# Substitutions in a minibinder directed at precorrin-2 dehydrogenase

The target is a bacterial precorrin-2 dehydrogenase.

Target sequence: MTFLPIAINIEGKKILIIGGGKVAFQKANILSLYTRNITFLALEFIPEIQTHFSDCVFLKRAYKKCYLKKFFLVYACTNDNTLNQQIAADAKKLSILVNVCDSPEFCDFISPAIYKKKNVSIAVTTNGTSAKQSVFLRNTIKEFLENAGF

Starting binder sequence: GSSVSPEAFQRFYQALQEALAQKGELTADEVLDLMIEYEPQDISQKNMARFYRFYQETAGGDPEAPYRQEDADALKRELERLLAEDEAAAQQ

A model of the two together, with the target as the first chain:
């Protein structure tokens, strides 16, 4: 598998995060640098999601395939790997782009480590092989740039 | 620029009324399916979130619970109120 780094236009596009835990919160924090047009789907949500994203749509429901409709990007971030793979299969049948958190083999796209300042975005990815390496490099670049007055 | 478009709201309400007329009542989950299918494009993100919250805090909380005409009327009034709020804000 090969993940091409690109910048995609998400203006006016709806994004779905399926999951209410820490991973879903991490993905939402990255997305919130660019958009608030985020919908969360889960039976339960950690308090951080509810307080930080109170202006977003929450669907307190078990997953159904029909909920995928109308979304441009879908993040499958539940703690149930079987459910996450089913979401990916459903999204593929509907031609909807899916990220399966921590499972690059099922992803149409991956979430990079991002440092954003104003109109500049610096994204680090390891082709889905090491999230820890991506975060380390992003933090190193961030610290270097901030010490240089960026 | 911020004109309110009633088309998506009309399509949502029409679909909801047709389903209620056919079945007499829906499940809350069937209403949610229609809300997702016919979501208005011209509502603010803040008021869209309020709309879904109203739904879930009233008759939409239990997906298998019955959803009747009076519940649909309350949902319609809330959506109308939120769209009017967005229109008023856009005129400032």

All structures and outcomes described here are computed predictions, and none has been tested experimentally.

## Gly60Pro

The predicted effect of Gly60Pro, relative to the starting design, is a decrease in binding. In the binder, Gly60 lies in a loop and hydrogen-bonds through its backbone to target Arg61, whereas proline only grazes that residue. Binder Gln45 and Ala49 also lose packing contacts. Proline restricts the backbone and lacks an amide hydrogen, so it probably cannot reproduce the geometry that glycine allows. The starting design remains the template, the best design so far and the basis of the next candidate.

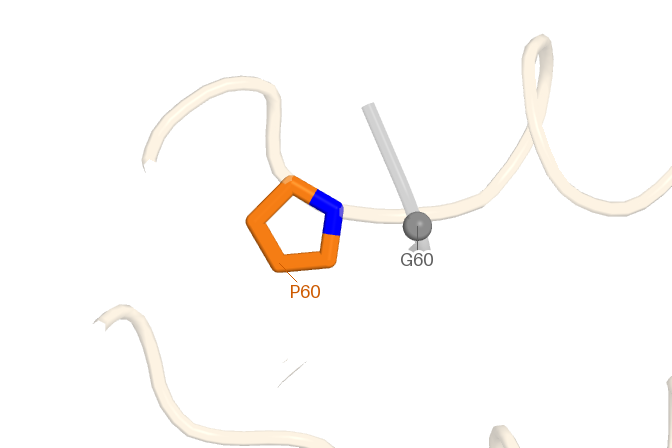
Gly60Pro, with the old binder laid onto the new pose and no target residue near enough to draw; close-ups show the old side chain in gray, the new in orange and any target residues in blue. Each close-up shows one of several predicted models, with close polar atoms joined by dashes; only those that persist from model to model count as bonds in the text.

## Met35Leu

According to the structural model, Met35Leu increases binding to the target. Neither methionine nor leucine at this position in the binder's second helix makes a persistent contact with the target, so the contacts do not explain the gain. Leucine may support the helix or its packing within the binder, though this is conjecture. The substitution enters the template.

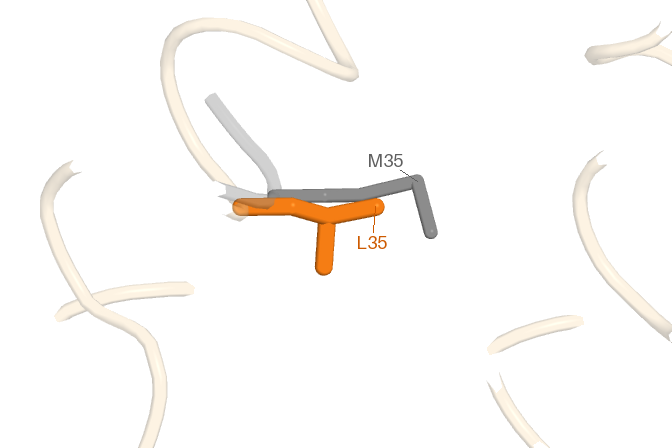
Met35Leu, with no target residue close enough to be drawn.

## Pro63Asn

The model estimates that Pro63Asn diminishes binding. Binder Pro63, a loop residue, rests against target Arg61, and asparagine keeps this contact while adding a hydrogen bond. Elsewhere, binder Glu39 loses its packing against target Lys14. The added bond is evidently not enough, perhaps because the rigidity of proline helps to hold the loop in shape. Pro63 is retained.

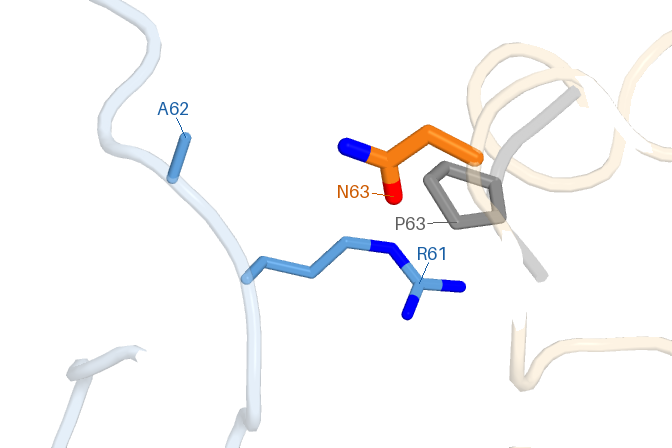
Pro63Asn beside target Arg61 and Ala62.

## Asp29Asn + Glu39Asp

Asp29Asn + Glu39Asp is predicted to bring a loss of affinity. In the second helix, binder Asp29 forms salt bridges with target Arg61 and Lys64, and both hydrogen-bonds to and lies against target Tyr67. Neutral asparagine keeps only a hydrogen bond to Arg61. In the following loop, binder Asp39 preserves the glutamate's salt bridge to target Lys14 and also touches target Lys70, while binder Gln41 gains contact with Lys14. Removing the charge at position 29 is the more plausible cause, but the substitutions are not tested separately. Neither is kept.

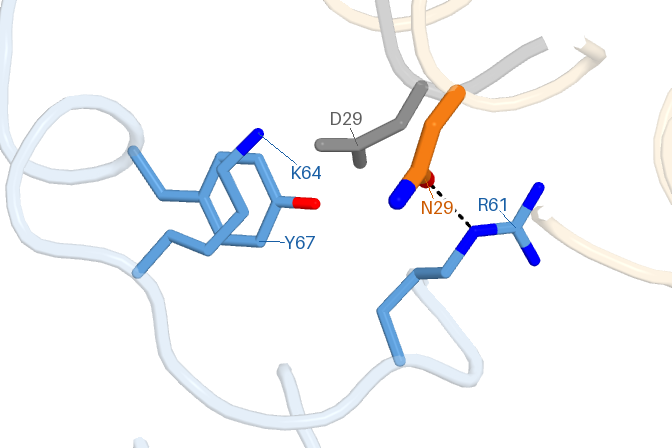
Asp29Asn with target Arg61, Lys64 and Tyr67.

## Ala49Glu + Gln56Arg

For Ala49Glu + Gln56Arg, the computed change in binding is a large decrease. Both positions lie in the binder's third helix, where Ala49 fits against target Asp55 and Cys56, and Gln56 hydrogen-bonds to the backbone of target Phe58 and Lys60. The candidate cannot be placed reliably on the target, so its new contacts are unknown. Glutamate could crowd the site and repel Asp55, and arginine could disrupt the backbone bonds, but either or both may be responsible. The template is unchanged.

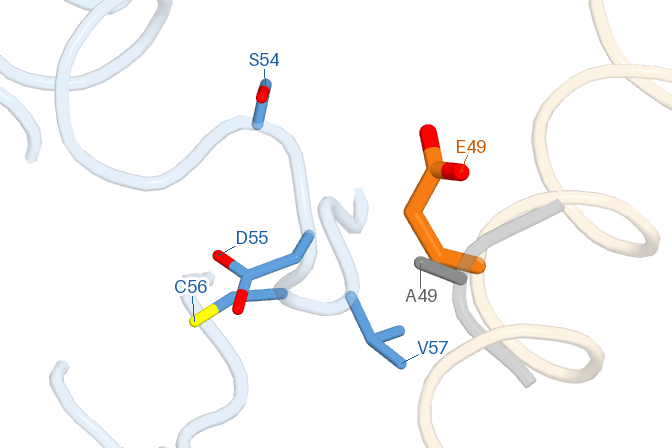
Ala49Glu near target Ser54, Asp55, Cys56 and Val57.

## Gln45Asp

In the structural model, Gln45Asp greatly decreases binding. From the third helix, binder Gln45 hydrogen-bonds to the backbone of target Arg36 and Asp55. Aspartate loses these bonds and merely brushes target Asn37, while packing between binder Ala49 and Asp55, and between binder Glu39 and target Lys14, also disappears. Aspartate is shorter, cannot donate a side-chain hydrogen bond and brings a negative charge toward Asp55, all of which may count against it. Gln45 stays.

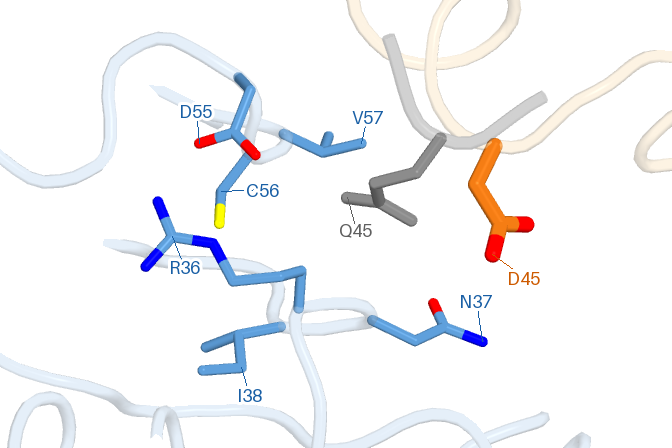
Gln45Asp with target Arg36, Asn37, Ile38, Asp55, Cys56 and Val57.

## Ile36Tyr

Ile36Tyr is estimated to leave binding about the same. In the second helix, binder Ile36 leans on target Tyr67. Tyrosine instead lies against target Lys69 and Lys70, with a backbone hydrogen bond to the latter. Packing is lost between binder Leu32 and target Arg61, and between binder Glu39 and target Lys14. The larger ring appears to exchange one set of contacts for another of similar value, and the template keeps isoleucine.

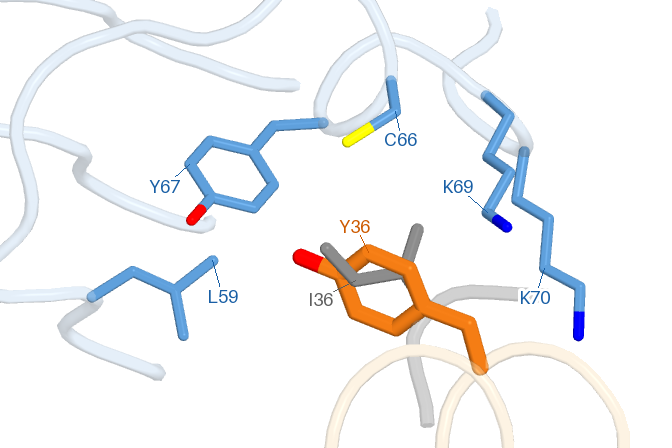
Ile36Tyr with target Leu59, Cys66, Tyr67, Lys69 and Lys70.

## Glu39Phe

The prediction for Glu39Phe points to a large loss of affinity. Binder Glu39 both touches target Lys14 and forms a salt bridge with it. Phenylalanine contacts Lys14 and target Phe71 but has no charge to pair with the lysine, and the bridge from binder Asp29 to target Arg61 is lost as well. Aromatic contact seems a poor replacement for these ionic interactions, and the substitution is discarded.

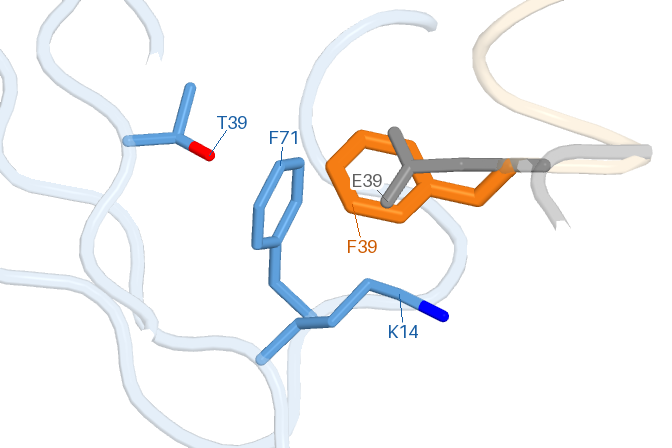
Glu39Phe with target Lys14, Thr39 and Phe71.

## Pro6Asp + Ile36Met

With Pro6Asp + Ile36Met, the computed change is an increase in binding. Position 6, in the binder's first helix, has no lasting target contact before or after. At binder position 36, methionine preserves the contact with target Tyr67 and extends to target Leu59. Binder Glu39 loses its packing against target Lys14 but keeps the salt bridge. A long, flexible side chain may suit this hydrophobic patch, although an indirect contribution from Asp6 cannot be excluded. Both substitutions join Met35Leu in the template.

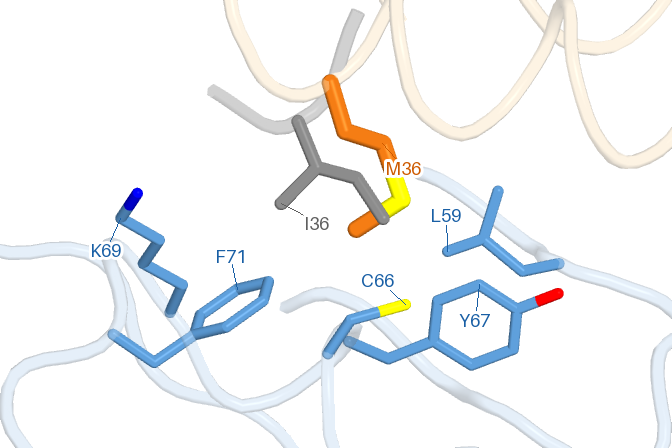
Ile36Met with target Leu59, Cys66, Tyr67, Lys69 and Phe71.

## Met36Leu + Glu37Asp

According to the model, Met36Leu + Glu37Asp leaves binding essentially unaffected. At binder position 36, leucine gives up target Leu59 and Tyr67 for target Phe71. Next to it, the backbone hydrogen bond from binder Glu37 to target Lys70 gives way to aspartate salt bridges with target Lys69 and Lys70, plus packing against Lys70. Binder Asp33 also pairs with Lys69, and binder Asp29 and Glu39 gain packing contacts. The substitutions may offset each other, or each may matter little. Neither is carried forward.

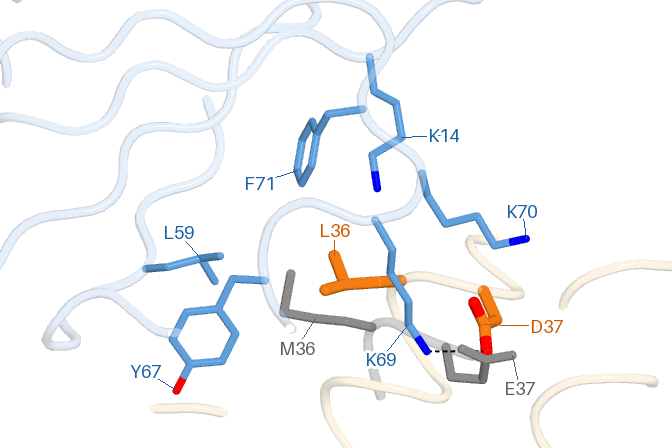
Met36Leu + Glu37Asp with target Lys14, Leu59, Tyr67, Lys69, Lys70 and Phe71.

## Glu39Ile

The model estimates that Glu39Ile sharply diminishes binding. Isoleucine touches target Lys14 but cannot form the salt bridge that binder Glu39 makes, and a gained contact between binder Gln45 and target Arg36 does not compensate. Since phenylalanine fares similarly, the negative charge is probably what matters here. Glutamate is retained.

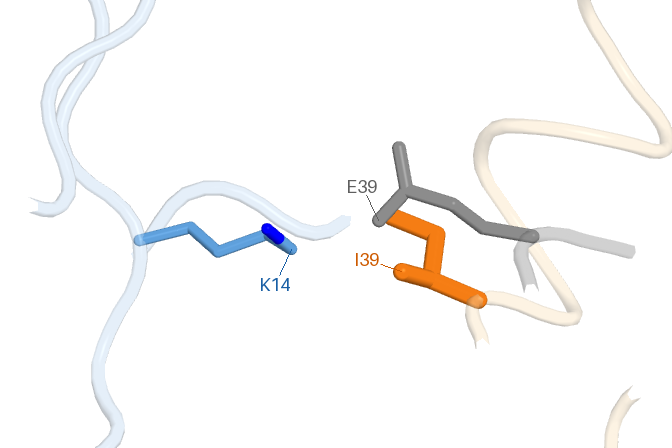
Glu39Ile beside target Lys14.

## Leu32Phe + Gln56Val

Leu32Phe + Gln56Val is expected to cause a large loss of affinity. In the second helix, phenylalanine keeps the contacts of binder Leu32 with target Arg61 and Tyr67 and adds target Leu59. Valine at binder position 56 loses the glutamine's hydrogen bonds to the backbone of target Phe58 and Lys60, and has no stable contact in their place. Binder Gln45 and Ala49 also give up interactions with target Asp55, while gaining target Asn37 and Val57 respectively. Loss of the glutamine is a likely cause, but the bulk of phenylalanine could contribute. The template stands.

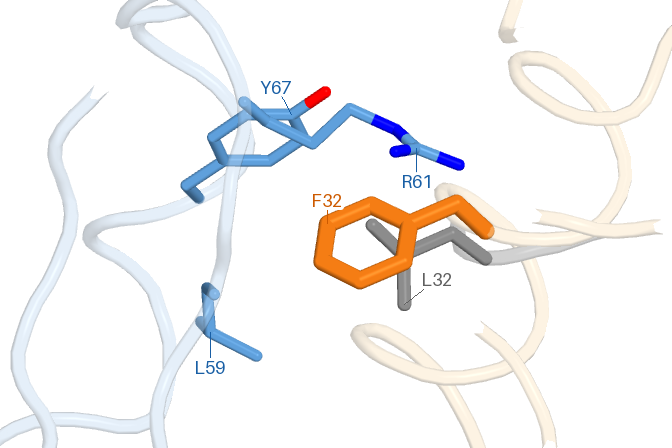
Leu32Phe with target Leu59, Arg61 and Tyr67.

## Asp33Val

The predicted effect of Asp33Val is an increase in binding. Binder Asp33, in the second helix, forms a salt bridge with target Lys64, whereas valine sits against target Cys66. Nearby, binder Asp29, Glu37 and Glu39 gain packing with target Tyr67, Lys70 and Lys14 respectively. A compact nonpolar group may seat the helix more closely, and the lost bridge may be dispensable because Asp29 also pairs with Lys64. Val33 becomes part of the template.

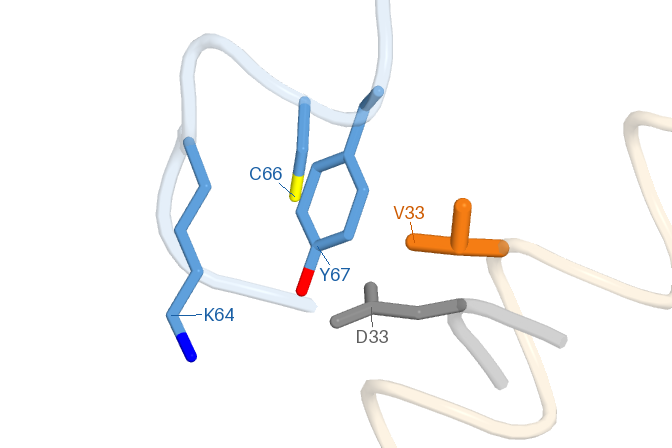
Asp33Val with target Lys64, Cys66 and Tyr67.

## Val33Ala + Pro63Asn

In the structural model, Val33Ala + Pro63Asn greatly decreases binding. Alanine scarcely reaches target Cys66, which binder Val33 contacts, and asparagine only skims target Arg61 and Lys64, losing the packing of binder Pro63 against Arg61. Binder Gln45 and Ala49 lose packing with target Asp55, and binder Glu39 with target Lys14, although Ala49 gains target Val57. Pro63Asn alone is less harmful in an earlier template, which suggests, without proving, that shortening Val33 adds to the loss. Neither substitution is adopted.

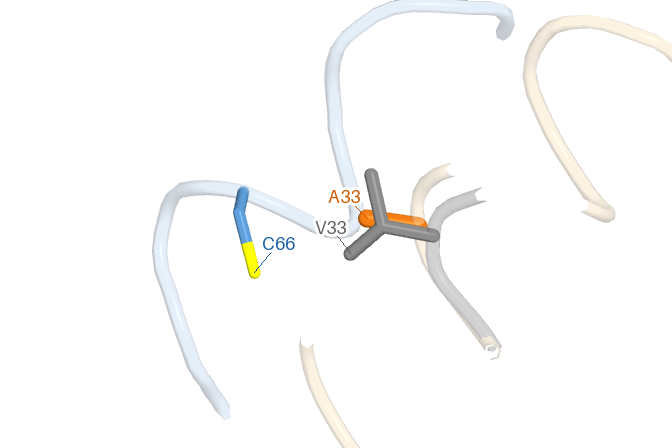
Val33Ala beside target Cys66.

## Tyr52Lys

Tyr52Lys is estimated to diminish binding severely. From the third helix, binder Tyr52 covers Val57 and Leu59 on a strand of the target. Lysine retains only Val57, and binder Gln45 loses its packing against target Asp55. A narrow, charged side chain presumably covers this hydrophobic surface less well than an aromatic ring. Tyr52 is kept.

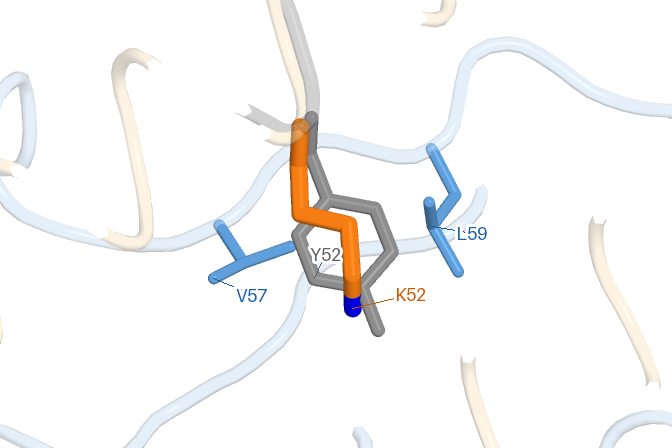
Tyr52Lys with target Val57 and Leu59.

## The resulting design

The best design carries Pro6Asp + Asp33Val + Met35Leu + Ile36Met. It is predicted to bind far better than the starting design, and its interface is modelled with confidence.

Final binder sequence: GSSVSDEAFQRFYQALQEALAQKGELTADEVLVLLMEYEPQDISQKNMARFYRFYQETAGGDPEAPYRQEDADALKRELERLLAEDEAAAQQ

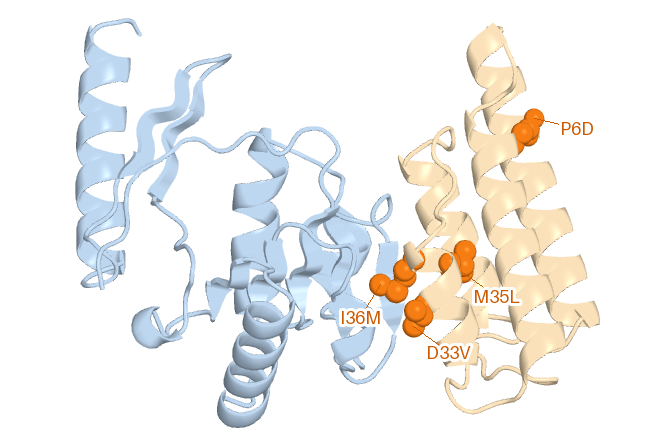
The whole final complex, with the target in pale blue, the binder in pale orange and the side chains that differ from the start as orange spheres.

## What the predictions favor

Along the binder's second helix and the loop after it, the predictions favor acidic side chains at position 29, facing target Arg61 and Lys64, and at position 39, facing target Lys14. The evidence is firmer for position 39. Between them, the target is met by nonpolar residues: Leu32 at target Arg61 and Tyr67, Val33 at target Cys66, and Met36, which in the final model contacts target Tyr67 and Phe71. Position 36 appears tolerant, and binder Glu37 pairs with target Lys70. Leucine is preferred to methionine at binder position 35 despite making no steady contact.

In the third helix, the predictions favor Gln45 for hydrogen bonding to the target backbone and Tyr52 for covering target Val57 and Leu59. The small Ala49 and the backbone-binding Gln56 also seem worth keeping, though they are altered only in paired substitutions. Binder Gly60 and Pro63 suit the loop beside target Arg61.

The predictions argue against hydrophobic residues at binder position 39, aspartate at 45, lysine at 52, proline at 60 and asparagine at 63. They also caution against choosing a side chain merely for an extra polar bond, since this target appears to prefer a close nonpolar fit at position 33 to a salt bridge.